Q: What is the target, and where is the site?

A: It is a bacterial DUF1330 domain-containing protein, and an antibody Fv is modelled against a mostly helical patch of its surface. All structures and binding effects here are computed, not measured.

Q: Here is the target: MAAYFICTMTIHDPDNYKNYTALTPETVARFGGKFLTRGDAVMTVEGPEFTERLVILEFPDRETALSWYHDADYQTASAFRRASSQGRMILQEGRDNKVNPDPKI

And the starting antibody: VH: QVQLQQSGAEVKKPGESLKISCEASGYSSDPLFLGWVRQMPGKGLEWMGIIIVNANFARYSPPFQGQVTITADRSITTAYLEWSSLKASDTAMYYCARVKLGEDGSPDVPWGQGTLVTVSS VL: DIQMTQSPDSLAVSLGERATINCESSQTLLMRGKDKNLLAWYQQKPGQPPKLLISWASTRASGVPDRFSGSGSGTSFTLTISSLQAEDVAVYYCQQTFRLLRTFGQGTRLEIK

How are residues identified?

A: Numbering is sequential along each chain, not by an antibody scheme. Antibody residues are labelled heavy-chain or light-chain. Each variant is compared with the template, the best design so far.

Q: What does light-chain R32Y do?

A: This CDR-L1 arginine rests against target Phe31, Gly32 and Pro60. With tyrosine, predicted affinity falls. The ring meets the same residues, so contacts don't explain the loss.

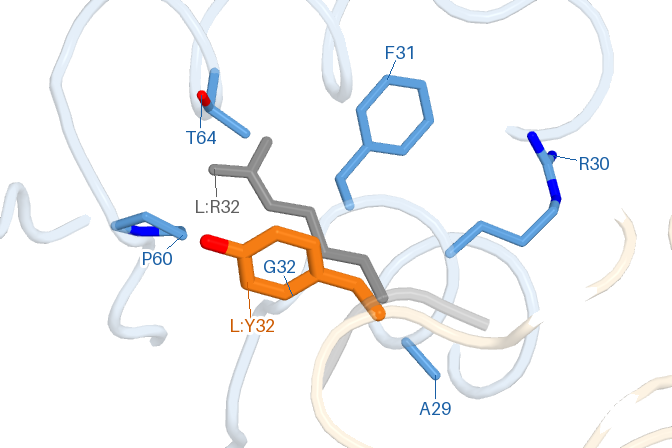
Light-chain R32Y near target Phe31, Gly32 and Pro60, with the old side chain gray, the new orange and target residues blue. Each close-up shows one of several predicted models, with close polar atoms joined by dashes; the text follows the consensus of the predictions, so the two can differ.

Q: And light-chain F98R, in CDR-L3?

A: The phenylalanine lies against target Arg30 and hydrogen-bonds to it through the backbone. The variant underperforms in silico. Both contacts survive, and heavy-chain Arg59 gains a salt bridge to target Asp73, but placing a positive charge beside Arg30 probably costs more.

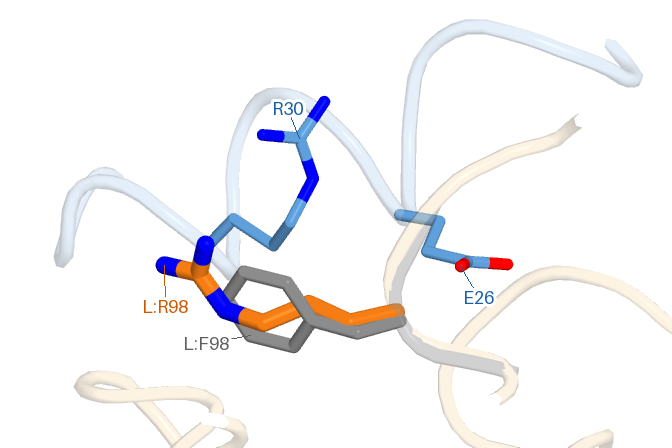
Light-chain F98R with target Glu26 and Arg30.

Q: What about light-chain M31D with L100D?

A: The CDR-L1 methionine touches target Ala29; the CDR-L3 leucine touches Leu23 and Asp73, with a backbone hydrogen bond to the latter. Predicted affinity falls sharply, and no reliable pose emerges. A carboxylate near greasy Leu23 and acidic Asp73 is a plausible cause, though neither replacement is tested alone.

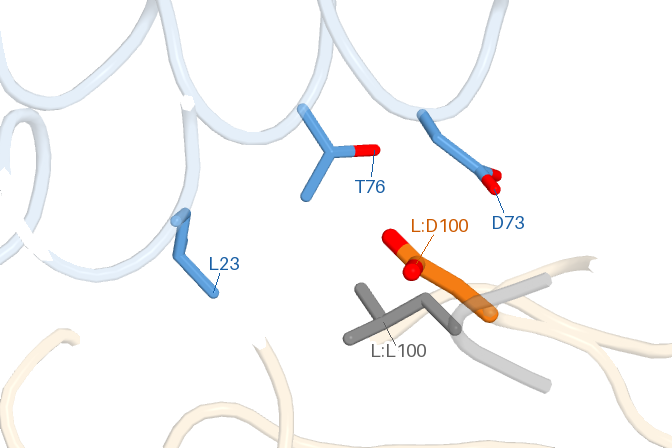
Light-chain L100D with target Leu23, Asp73 and Thr76.

Q: How do light-chain L38F and F98L fare together?

A: The CDR-L1 leucine only grazes target Glu26, while the phenylalanine holds Arg30. The pair is expected to hurt. Light-chain Phe38 now presses on Glu26, but light-chain Leu98 touches Arg30 without the backbone hydrogen bond, a loss that may outweigh the added packing.

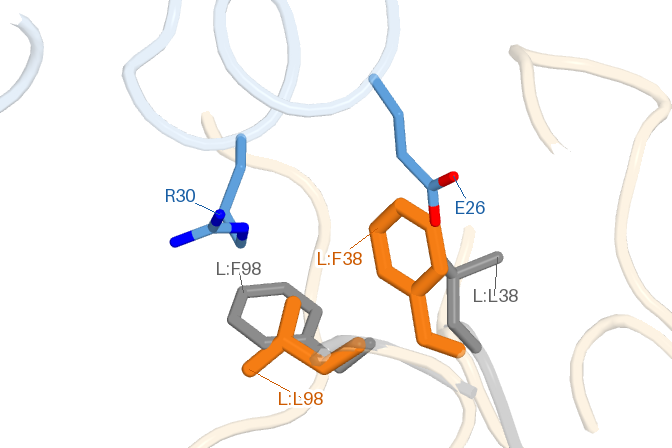
Light-chain L38F and F98L with target Glu26 and Arg30.

Q: And heavy-chain P31T with light-chain L100K?

A: The CDR-H1 proline sits on target Ala22, the leucine on Leu23 and Asp73. Predicted affinity is much lower. Threonine keeps Ala22 and lysine forms a salt bridge to Glu26, but neither the lysine nor heavy-chain Leu101 now reaches Leu23. Other contacts shift too. Poorer hydrophobic cover may contribute, even though heavy-chain Ile52 picks up Leu23.

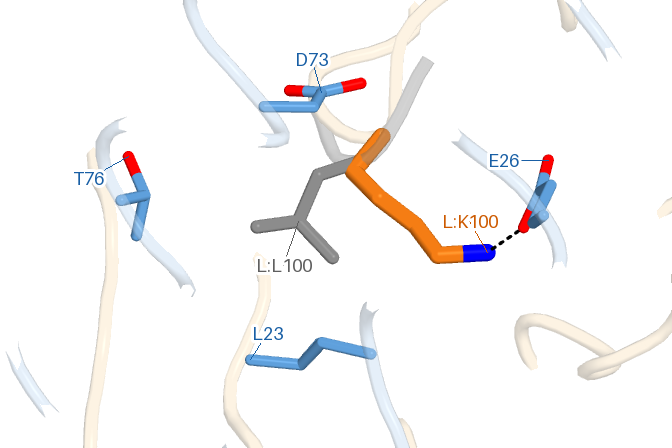
Light-chain L100K with target Leu23, Glu26 and Asp73.

Q: What happens with heavy-chain L101I and light-chain L100F?

A: These leucines, in CDR-H3 and CDR-L3, both touch target Leu23. Predicted affinity rises, and this variant becomes the template. Existing contacts persist at both positions, while isoleucine adds target Glu26 and phenylalanine adds Thr27. Fuller packing along this helix is the likely reason, though the credit cannot be divided.

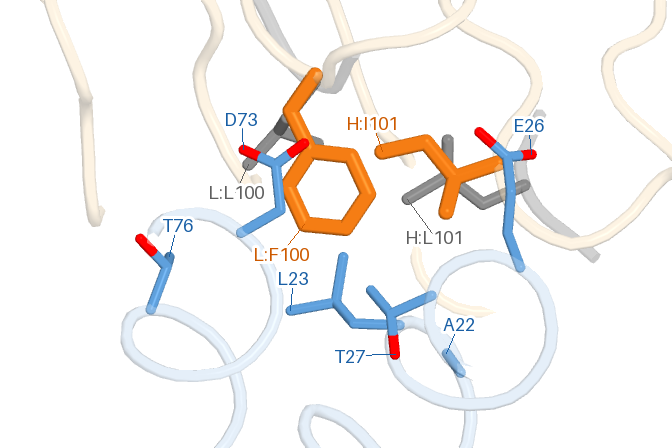
Heavy-chain L101I and light-chain L100F with target Leu23, Glu26, Thr27 and Asp73.

Q: What does heavy-chain F57Y do on that template?

A: This CDR-H2 ring leans on target Phe80. Predicted affinity is about the same, so the template stays. Tyrosine also reaches Thr76, apparently to little effect.

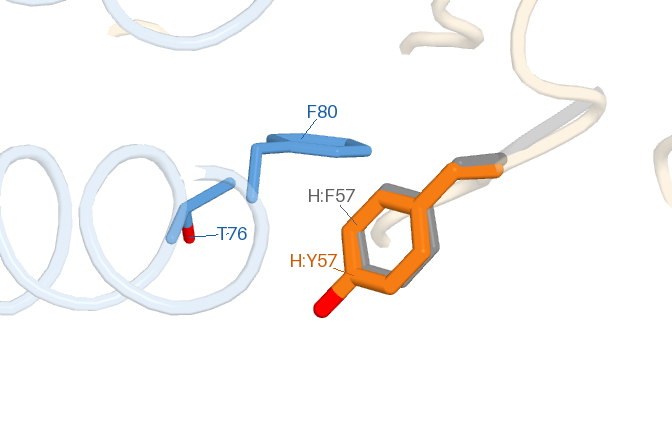
Heavy-chain F57Y with target Thr76 and Phe80.

Q: And heavy-chain I52L with light-chain R32I?

A: In this template, the CDR-H2 isoleucine contacts target Phe80 and the arginine contacts Phe31. Predicted affinity decreases. Leucine keeps Phe80 and adds Asn19, while light-chain Ile32 trades Phe31 for Gly32. Either change in shape could be responsible.

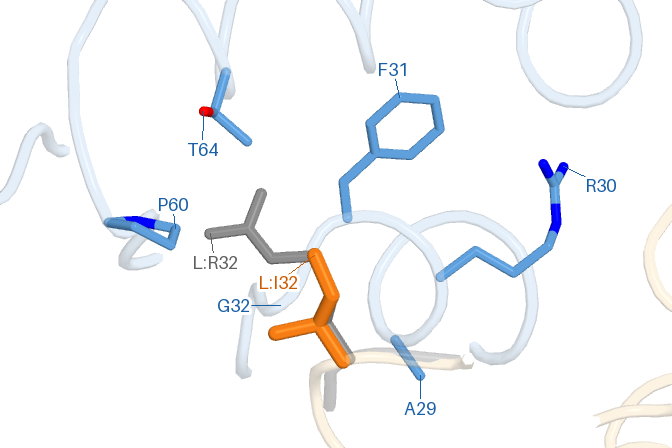
Light-chain R32I with target Phe31 and Gly32.

Q: What about heavy-chain I52P with light-chain L30G?

A: The isoleucine meets target Phe80; the CDR-L1 leucine has no lasting target contact. This variant underperforms in silico. Proline touches Asn19 and Phe80, but among other shifts, heavy-chain Ala55 leaves Phe80 and light-chain Gly33 loses its backbone hydrogen bond to target Ala29. Proline restricts a backbone and glycine loosens it, so either loop may be reshaped.

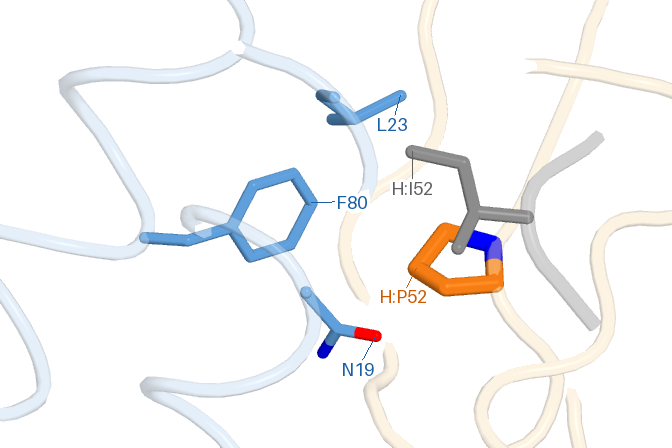
Heavy-chain I52P with target Asn19, Leu23 and Phe80.

Q: How does light-chain F100Y fare?

A: The phenylalanine covers target Leu23, Thr27 and Asp73. Predicted affinity holds level, and phenylalanine stays. Tyrosine preserves those contacts and hydrogen-bonds to the Leu23 backbone, perhaps just repaying the cost of taking its hydroxyl out of water.

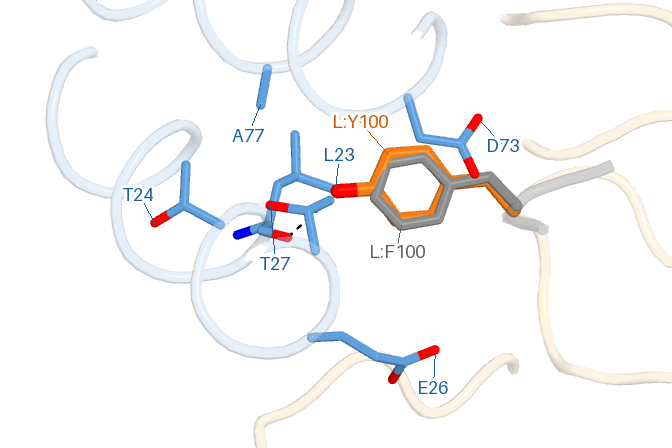
Light-chain F100Y with target Leu23, Thr27 and Asp73.

Q: And heavy-chain G105A with light-chain K34R?

A: The CDR-H3 glycine skims target Glu26, and the CDR-L1 lysine skims Ala29. Predicted affinity hardly moves, so neither replacement is kept. Arginine settles against Ala29 while alanine's contact remains faint, suggesting peripheral positions.

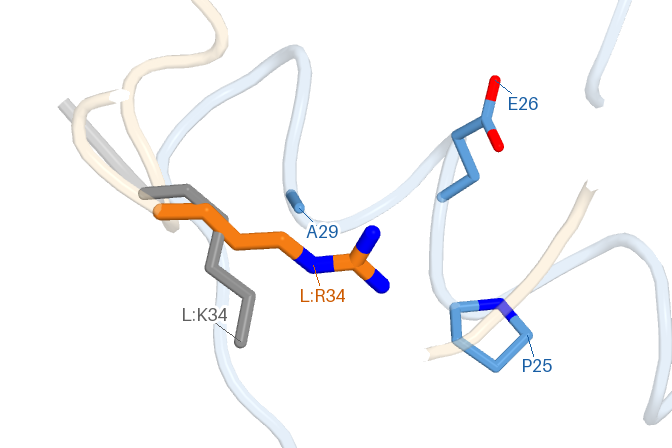
Light-chain K34R with target Pro25, Glu26 and Ala29.

Q: What of light-chain L30I with F98P?

A: The leucine has no consistent target partner; the phenylalanine has its packing and backbone bond with target Arg30. The pair is expected neither to help nor to hurt, and the template stands. Isoleucine gains no partner, and proline keeps only the hydrogen bond, hinting that the aromatic ring is dispensable.

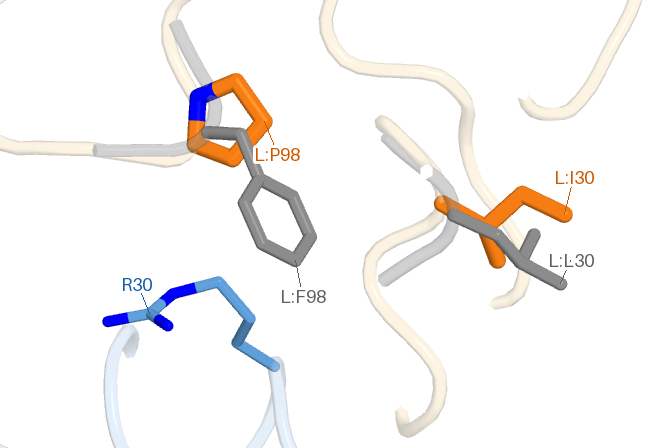
Light-chain L30I and F98P with target Arg30.

Q: What does light-chain R32E do?

A: The arginine touches target Phe31. Reversing its charge leaves predicted affinity essentially unchanged, and arginine stays. Glutamate merely brushes Ala29, so neither the positive charge nor the Phe31 contact seems essential.

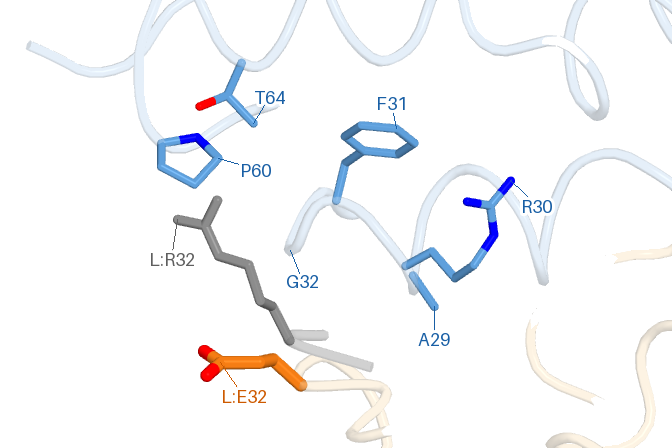
Light-chain R32E with target Ala29, Arg30 and Phe31.

Q: And heavy-chain F57W?

A: The phenylalanine rests on target Phe80. The variant roughly matches the template in silico and is not adopted. Like tyrosine, tryptophan keeps Phe80 and adds Thr76, suggesting room for various aromatic rings.

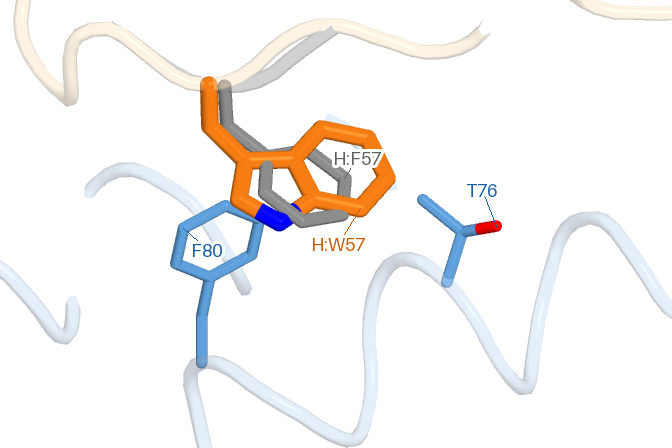
Heavy-chain F57W with target Thr76 and Phe80.

Q: How about heavy-chain E103D?

A: This CDR-H3 glutamate scarcely reaches target Glu26. Predicted affinity is similar, so glutamate remains. Aspartate only grazes Pro25 and Glu26; shortening such a loosely engaged acid probably matters little.

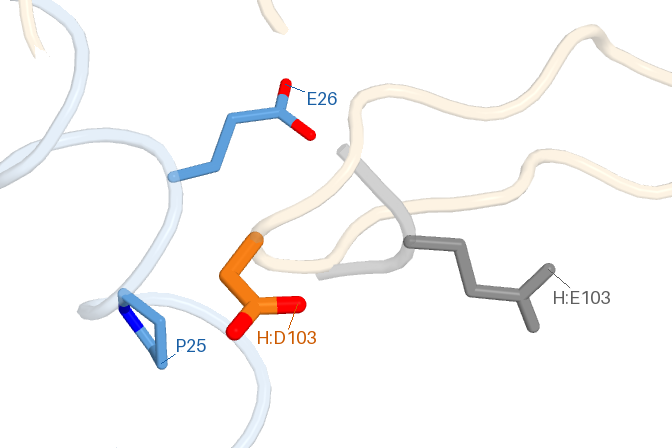
Heavy-chain E103D near target Pro25 and Glu26, with the old binder laid onto the new pose.

Q: And light-chain F98S?

A: The phenylalanine meets target Arg30 through both ring and backbone. Predicted affinity increases, and serine enters the template. Only the backbone bond remains at this position. Neighbouring light-chain Arg99 now lies against Arg30 and gives up its salt bridges to target Asp71 and Asp73, while light-chain Met31 leaves Arg30. A small polar residue may let the loop settle, but contacts alone don't explain the gain.

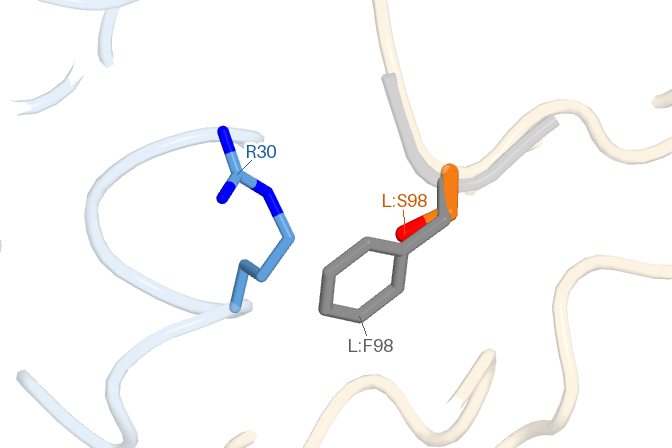
Light-chain F98S with target Arg30.

Q: Which design comes out best overall?

A: The one carrying heavy-chain L101I and light-chain F98S and L100F. It outperforms the start in silico, with a confidently predicted interface: VH: QVQLQQSGAEVKKPGESLKISCEASGYSSDPLFLGWVRQMPGKGLEWMGIIIVNANFARYSPPFQGQVTITADRSITTAYLEWSSLKASDTAMYYCARVKIGEDGSPDVPWGQGTLVTVSS VL: DIQMTQSPDSLAVSLGERATINCESSQTLLMRGKDKNLLAWYQQKPGQPPKLLISWASTRASGVPDRFSGSGSGTSFTLTISSLQAEDVAVYYCQQTSRFLRTFGQGTRLEIK

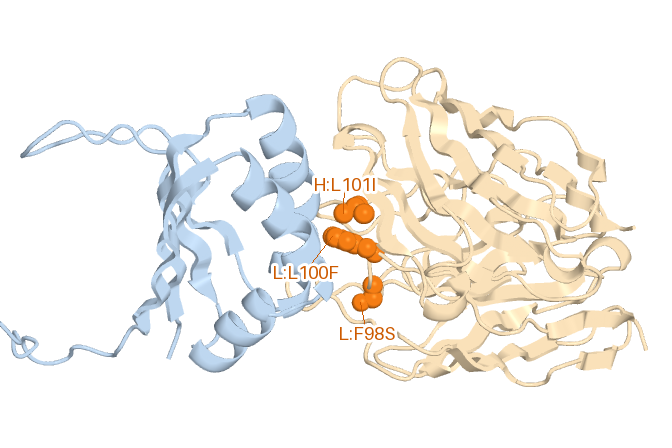
The final complex, with the target pale blue, the binder pale orange and side chains that differ from the start as orange spheres.

Q: So what does this target want from a binder?

A: The predictions favor hydrophobic cover over two spots. Target Leu23 takes heavy-chain Phe33 and Ile101, plus phenylalanine or tyrosine at light-chain 100. Target Phe80 takes heavy-chain Ile52, Ala55 and an aromatic at heavy-chain 57. Nearby, heavy-chain Arg59 bonds to target Asp73 and Thr76, and backbone hydrogen bonds hold target Glu26, Ala29, Arg30 and Asp73.

At light-chain 98, they favor a small serine that keeps the Arg30 bond. They disfavor arginine there and tyrosine at light-chain 32. Less certainly, since these replacements come paired with others, they argue against charge at light-chain 100, leucine at light-chain 98, and leucine or proline at heavy-chain 52.